A binder for this site on an Imm26 family immunity protein from Pseudomonadota had a mixed chemical problem to solve. Much of the surface was made of loops, with hydrophobic side chains lying among charged groups and exposed backbone. Covering the former risked stripping water from the latter without supplying new hydrogen-bond partners.

The target sequence: MAHDKQDSKKQKYKVGQVLAIPLPDKRFAYGKVFNDLDVGVYDLLSDDIKPVEQVVKHKILFYSAVTSSAVKNGDFLVIGEQKFPDEESAWAPPMVMGINPEDHSDGFLHIAHKGDVRGASPEQATGLDIRVFSQRPDLFVRLIVDRLVEKNNLKYRYAP

The starting minibinder: MDDKEELKEIIEEVFEAYKKGKFKAEYVRFKLMSIVKDFLTEGYFTKEEIKEEFKEAAKKLNNDEEIEKLLKEIFKAIDKLE

The two are predicted to dock like this:
């Protein structure tokens, strides 16, 4: 048993941290802290907390934002750290913004990257993930459930 | 209340990232509209309560012209929500 969030000291928030994220069904998802409040969520679901070296072997399924307080307050459990090999790798990839995952014709097409947004053509956006800003920890967990547990991932890939 | 404290903290993080030059204004616009959607629907906040929290947080930006213009546009967008 590695950690107890009843500890009197709060967790620090740091780029490169690897997180165990408790789900409502008592299983764990995992994330990695990226630049600018992004968390990359691994394609991994488990009954017990796995060590960092096992977690980081999995691909990241998607990226989304979440308040740093999710980590600082112990809601998301820091289980270790994997430093990024360079500054560029610490950024989430370009993603589509302003488009409804349920209806790709609903919205105004933009691409977000490195804290900025630019207008985009359908050709530029095709095949990119649709970024959902769910900054509240509970809504971030609902996104994990929808994508990782329920496997509803196709709607988050932009396709004109 | 926990939800109000959460709202304040999330807005403050967004504006701090803007202040540090990490978020550009148009990115902030998307983030703030996402906050509106989340807290209006799930947090039992009124439109006016959310607007007030945006105004309070923006005071720390020392009358940033870009953010003041952005908030006026966002407030109009909020008023049009059902």
């Amino acid at each position: 048993m590695a950690h107890d969030k009843q500890d009197s000291k709060k967790q620090k928030y740091k780029v490169g941290q690897v997180l165990a994220i408790p789900l409502p069904d008592k299983r764990f998802a995992y994330g990695k802290v990226f630049n600018d409040l992004d968390v990359g969520v691994y394609d991994l679901l488990s009954d017990d907390i796995k060590p960092v070296e096992q977690v980081v072997k999995h691909k990241i399924l998607f990226y989304s934002a979440v308040t740093s307080s999710a980590v600082k307050n112990g809601d998301f459990l820091v289980i270790g750290e994997q430093k990024f090999p360079d500054e560029e790798s610490a950024w989430a990839p370009p993603m589509v913004m302003g488009i409804n995952p349920e209806d790709h014709s609903d919205g105004f097409l933009h691409i977000a990257h490195k804290g900025d947004v630019r207008g985009a053509s359908p050709e530029q956006a095709t095949g990119l993930d649709i970024r959902v800003f769910s900054q509240r920890p509970d809504l971030f967990v609902r996104l994990i459930v929808d994508r990782l547990v329920e496997k509803n991932n196709l709607k988050y890939r932009y396709a004109p | 209340m926990d939800d109000k404290e959460e709202l304040k903290e999330i807005i403050e993080e967004v504006f701090e990232a803007y202040k540090k030059g990490k978020f550009k204004a148009e990115y902030v616009r998307f983030k703030l509209m996402s906050i509106v959607k989340d807290f209006l629907t799930e947090g039992y906040f009124t439109k006016e309560e959310i607007k007030e929290e945006f105004k309070e947080a923006a005071k720390k930006l020392n009358n940033d012209e870009e953010i003041e213009k952005l908030l006026k546009e966002i407030f109009k967008a909020i008023d049009k929500l059902e």

All structures and binding effects here were computed, not measured, and could be mistaken.

At the outset, the binder's first helix lay against target L37, T67, S68, Q135 and R136. Binder loop residues F23 and K24 met target D36, G115 and D116, while the second helix ran across target M97, V117, F133 and Q135. Each design added several binder mutations to the incumbent, the best sequence so far, so none could be judged alone.

Introduced into the starting binder, E6W, E9H, K24L and E42G were predicted to be a large setback for binding. W6 rested on target P137 but gave up the salt bridge to R136, and G42 lost the one to target R142. H9 only grazed the surface, and L24 kept its predecessor's contacts. Binder D3 also parted from target R136, so lost charge pairing may have contributed.

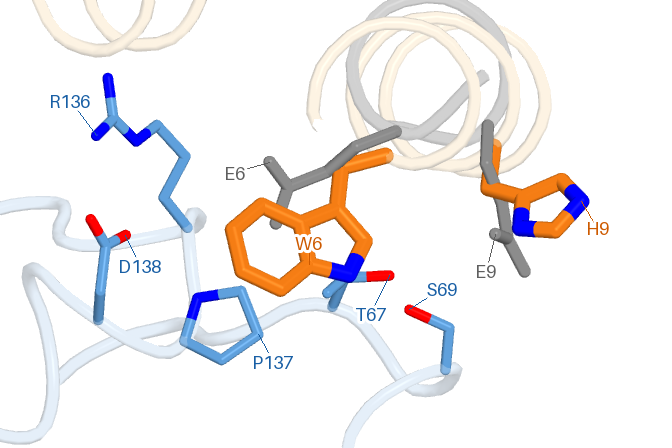
E6W and E9H near target T67, S69, R136 and P137, with old side chains in gray, new ones in orange and target residues in blue. Only one of the repeated predictions is pictured each time, with dashes for its possible hydrogen bonds; only those that persist from model to model count as bonds in the text.

The E6A, I10F, K22G and F30A variant was expected to be far less able to bind, and could not be placed reliably on the target. F30 had covered target M97, H110 and F133, which alanine could hardly do. Phenylalanine may also have been too bulky where I10 had met target T67, Q135 and R136.

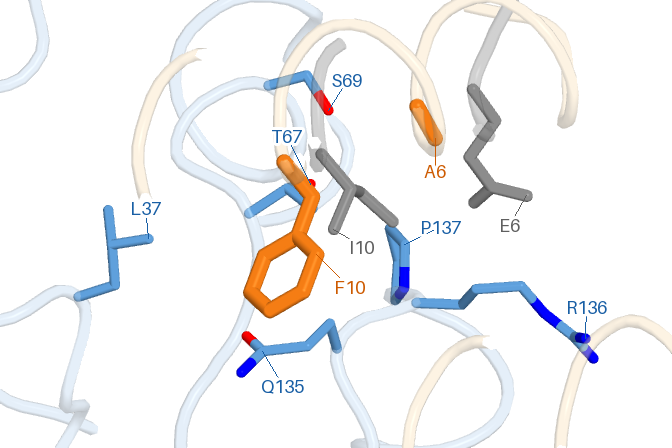
I10F and E6A with target T67, Q135, R136 and P137.

With E13D, F30W, K31A and I35A, predicted binding improved. The larger ring of W30 kept target M97 and H110 and reached I99, N100 and V117, plausibly burying more hydrophobic surface. D13 preserved the hydrogen bonds to target T67 and S68 with a shorter side chain. A31 retained its backbone hydrogen bond to target Q135, while A35 only brushed that residue. This design became the incumbent.

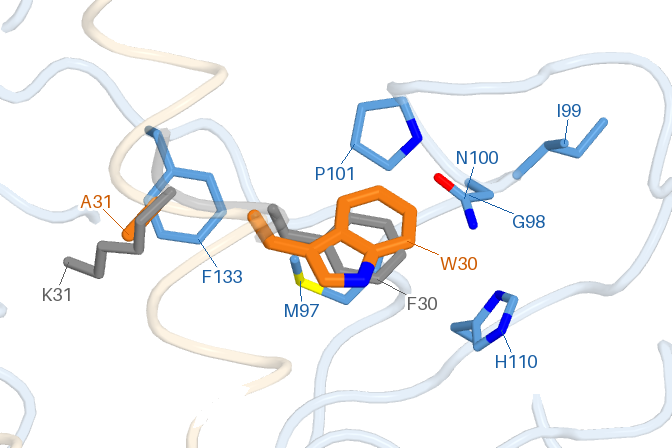
F30W and K31A beside target M97, I99, N100, H110 and F133.

Added next, E9T, A17M, D38N and F39Y were a predicted improvement for binding. Unlike aspartate, asparagine can donate side-chain hydrogen bonds, and N38 engaged the backbone of target F133 and S134 while its own backbone bonded to R136. M17 filled out the contact with target L37, T9 reached target S68 as well as S69, and Y39 stayed against target R136. These gains apparently outweighed the loss of salt bridges from binder D3 and E6. All four mutations were carried forward in the new incumbent.

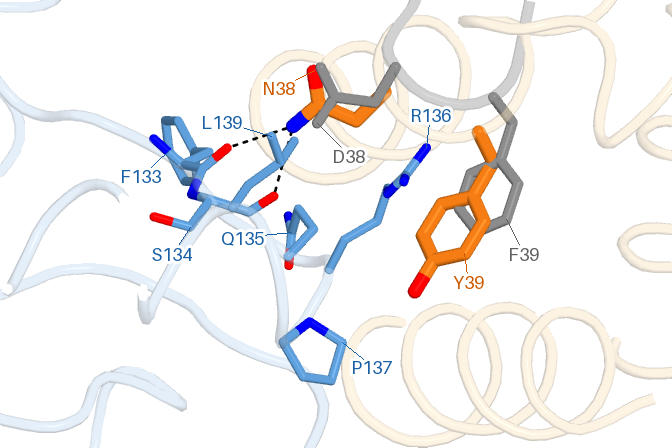
D38N and F39Y along target F133, S134, R136 and L139.

The I10Q, F23Y, Y27S and A35D variant was modelled as less able to bind. Y27 had spread over target A112, G115, D116, V117 and F133 and hydrogen-bonded to R131. Serine offered backbone-directed bonds to target G115 and D116, probably a poor exchange for that coverage. Y23 added a bond to the target D36 backbone, while Q10 and D35 kept the old neighbors.

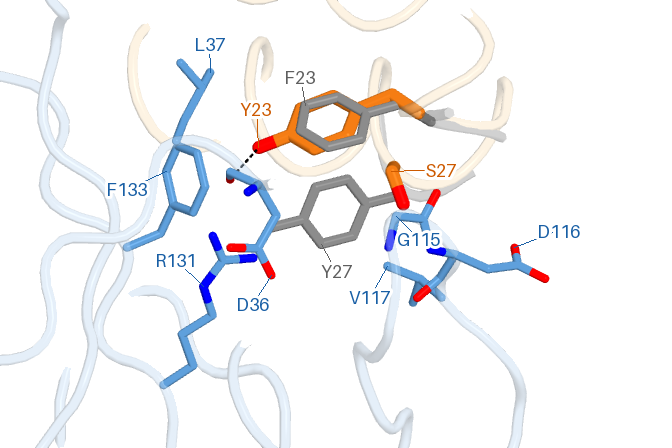
Y27S and F23Y with target D36, L37, G115, V117, R131 and F133.

For D13F, K22R, F23R and Y27F, computed binding deteriorated sharply, and no dependable complex emerged. The mutations removed the groups through which D13 had bonded to target S68 and Y27 to target R131, and put a charge where F23 had touched target L37. Any of these could have mattered.

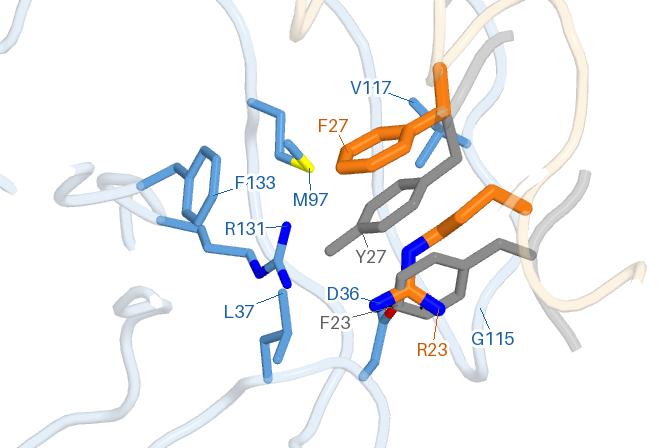
Y27F and F23R with target D36, L37, V117, R131 and F133.

Together, E6D, E26I, S34T and A35G were a predicted setback. D6 gained a hydrogen bond to target S69, and I26 still touched target V117. However, T34 lost serine's bond to target Q135, and G35 largely withdrew from the same residue. Glycine may also have loosened the second helix.

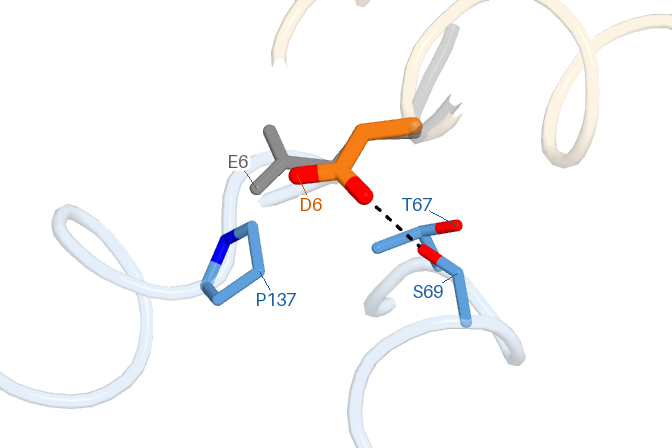
E6D beside target T67, S69 and P137.

The E6P, D13E, F23W and A35S variant was expected to bind less well than the incumbent. P6 had no lasting target contact, and binder T9 left target S68 and S69, perhaps because proline disturbed the first helix. S35 scarcely reached target Q135. The bonds gained by E13 and W23, to the backbones of target S68 and D36 respectively, did not appear to compensate.

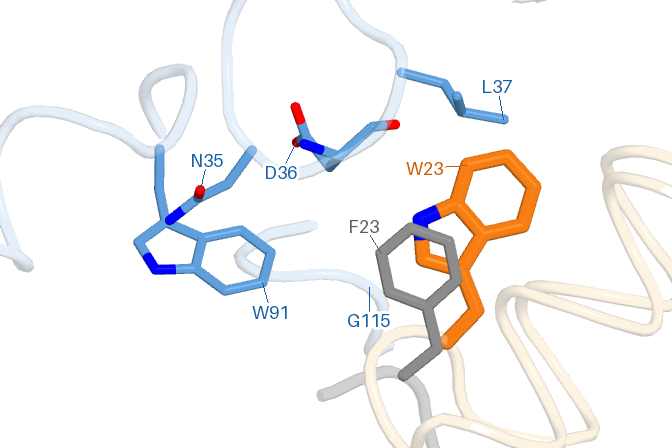
F23W among target N35, D36, L37, W91 and G115.

With E6Q, K22M, Y27H and Y39R, predicted binding fell steeply. The smaller H27 lost target A112 and F133 and the hydrogen bond to R131. R39 no longer lay against target R136, possibly because like charges repel. Q6 moved to target R136 and M22 settled on target N35 and W91, seemingly with little benefit.

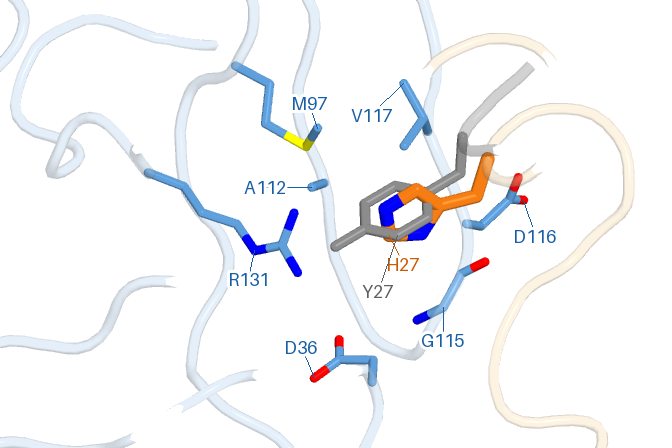
Y27H near target A112, G115, D116, V117 and R131.

Introduced into the incumbent, K24R, E26W, W30L and A35W were a large setback for modelled binding. L30 kept target M97 and touched V117 but lost F133, which tryptophan had covered. W26 and W35 added contacts with target H110 and F133 respectively, while R24 behaved like lysine. Binder A31 lost its backbone bond to target Q135, suggesting that the redistributed bulk seated the helix less well.

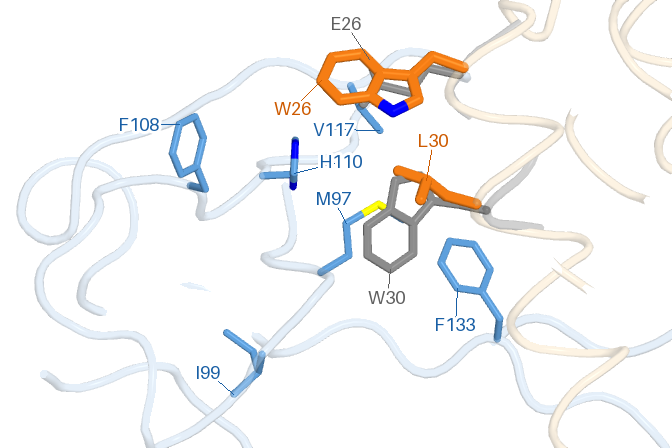
W30L and E26W with target M97, H110, V117 and F133.

The E6D, F23S, K24F and A35E variant was predicted to be much less able to bind, and its position on the target was uncertain. Serine could not reproduce the ring of F23 against target D36, L37 and G115, and E35 brought a long, charged side chain where alanine had met target Q135. Both were plausible causes.

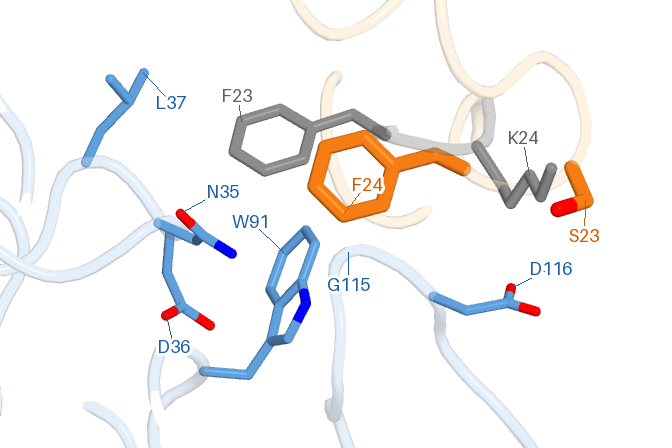
F23S and K24F, overlaid on the incumbent's pose, near target D36, L37, G115 and D116.

For T9R, I10V, S34V and A35G, computed binding dropped heavily. R9 left target S68 and brought a positive charge close to target K72. The shorter V10 lost target T67, V34 had no hydroxyl for target Q135, and G35 hardly reached it. Binder N38 also lost its bond to the target F133 backbone, so both helices appeared less well anchored.

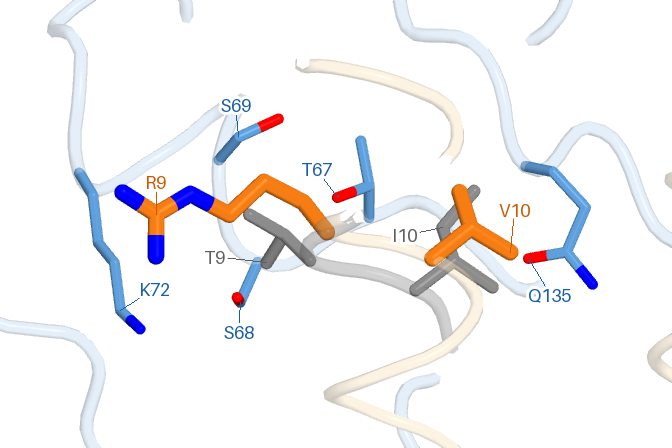
T9R and I10V beside target T67, S68, S69, K72 and Q135.

In combination, K22E, F23D, E26M and E42K were predicted to be a major setback, with no trustworthy binding pose. E22 and D23 put acids into a loop facing target D36 and D116, and removed the ring of F23. K42 reversed a charge that had paired with target R136. Repulsion at either place seemed possible.

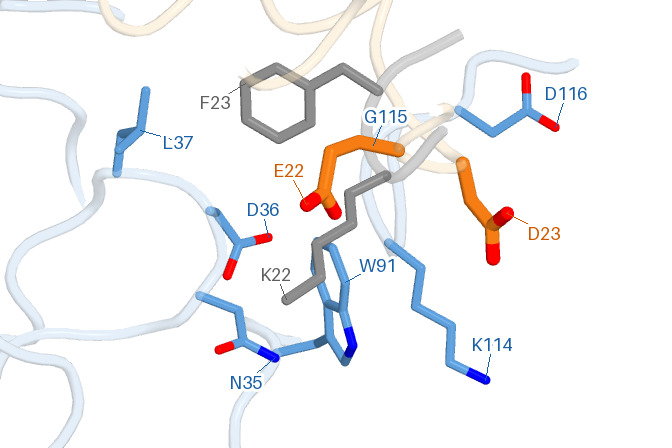
F23D and K22E, overlaid on the incumbent's pose, near target D36, L37, W91 and D116.

The V14L, K22R, A31R and Y39F variant was expected to bind the target less well. Yet L14 met target L37, R22 formed a salt bridge with target E87, and F39 stayed on target R136. R31 gained hydrogen bonds to target D36 and Q135 but approached the positive R131. Binder E6 also left target T67 and neared the negative D138. These like-charge encounters may have outweighed the new bonds.

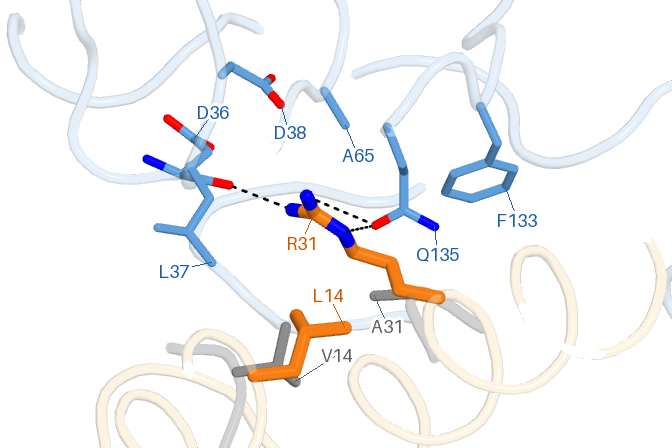
A31R and V14L with target D36, L37, F133 and Q135.

With E6Q, K24Y, S34D and N38Y, predicted binding was essentially unchanged, although the binder shifted. Y38 gave up asparagine's hydrogen bonds but lay across target F133, R136 and L139, and D34 lost the bond to target Q135. Q6 bonded to target R136, and Y24 kept the backbone link to target G115. The new contacts may have balanced the losses.

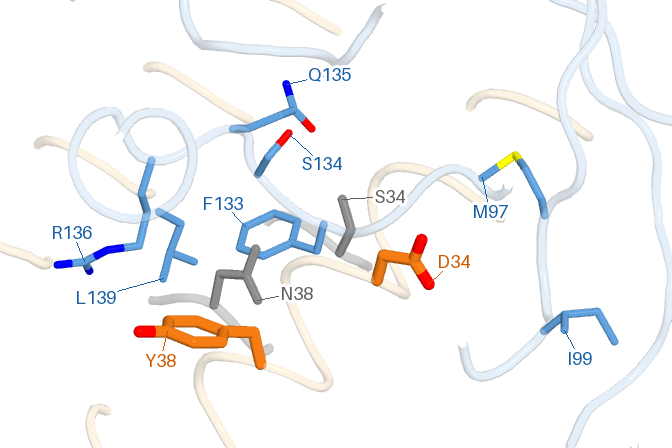
N38Y and S34D beside target F133, S134, Q135, R136 and L139.

Introduced together, K22R, K24G, N38S and Y44L were a neutral change for modelled binding. S38 retained only a hydrogen bond to target R136, from which L44 largely retreated. Salt bridges from R22 to target E87 and from E6 to target R136 may have made up the difference. Even G24 bonded to target G115, as expected of a link between backbones.

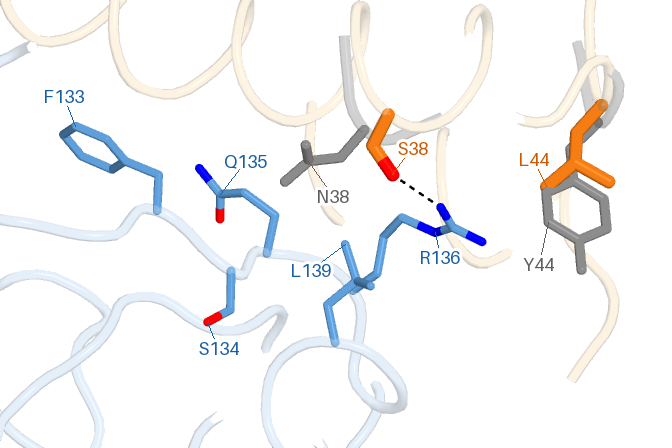
N38S and Y44L near target F133, S134, R136 and L139.

The T9D, F23Y, E26G and N38H variant was predicted to be less able to bind, and its pose moved. H38 touched only target L139, and G26 nearly lost target V117. D9 bonded to target S69 and Y23 to the target D36 backbone, but binder E6 left target T67 and approached D138. The losses and the repulsion probably prevailed.

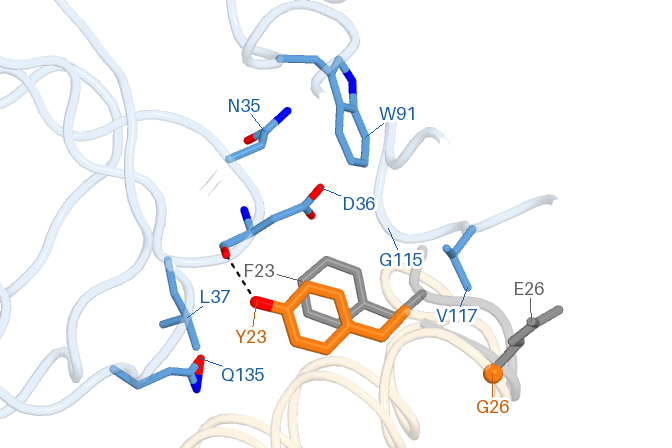
F23Y and E26G with target D36, L37, G115 and V117.

For E6L, T9A, R29M and N38D, computed binding stayed about level. L6 kept target P137, A9 only skimmed the surface, and position 29 remained clear of the target. D38 lost asparagine's hydrogen bonds, while binder D3 regained its salt bridge to target R136 and binder M1 reached target S69 and N73. The contacts did not fully explain the tie, but N38 appeared replaceable.

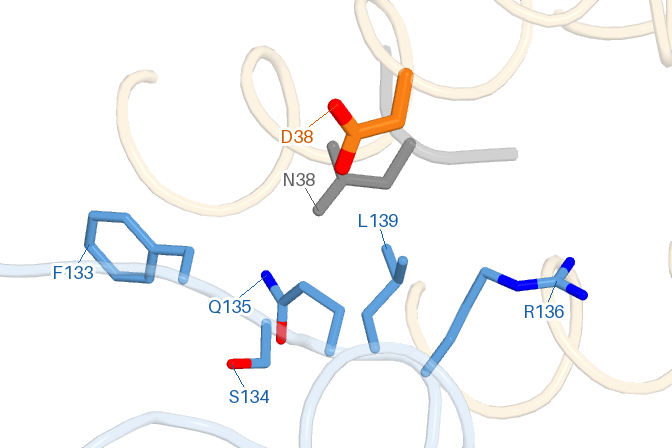
N38D beside target F133, S134, R136 and L139.

The best design overall carried E9T, E13D, A17M, F30W, K31A, I35A, D38N and F39Y. It had a confidently modelled interface and was predicted to bind better than the start.

Its sequence: MDDKEELKTIIEDVFEMYKKGKFKAEYVRWALMSAVKNYLTEGYFTKEEIKEEFKEAAKKLNNDEEIEKLLKEIFKAIDKLE

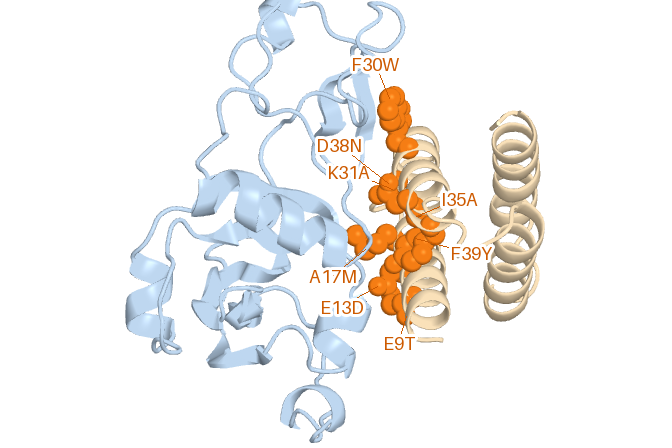
The whole final complex, with the target in pale blue, the binder in pale orange and side chains that differ from the start as orange spheres.

The predictions favored an aromatic center: F23 against target D36 and L37, Y27 spanning target G115 to V117 and F133 with its hydroxyl at R131, and W30 on target M97 and F133. Every design that replaced F23, Y27 or W30 fared worse, though always with other mutations present.

Around that center, the models favored small binder residues at 31 and 35 beside target F133 and Q135, isoleucine at 10, a short acid at 13 for target S68, and methionine at 17 for target L37. T9, S34 and N38 supplied compact polar contacts, but each could be exchanged in a design that held level, as could E6 and K24. Y39 and the acidic E42 suited target R136.

The changes to avoid, on these predictions, were shrinking the central rings, placing glycine or proline in the contacting helices, adding acids at binder positions 22 and 23, and bringing positive charges toward target K72, R131 or R136.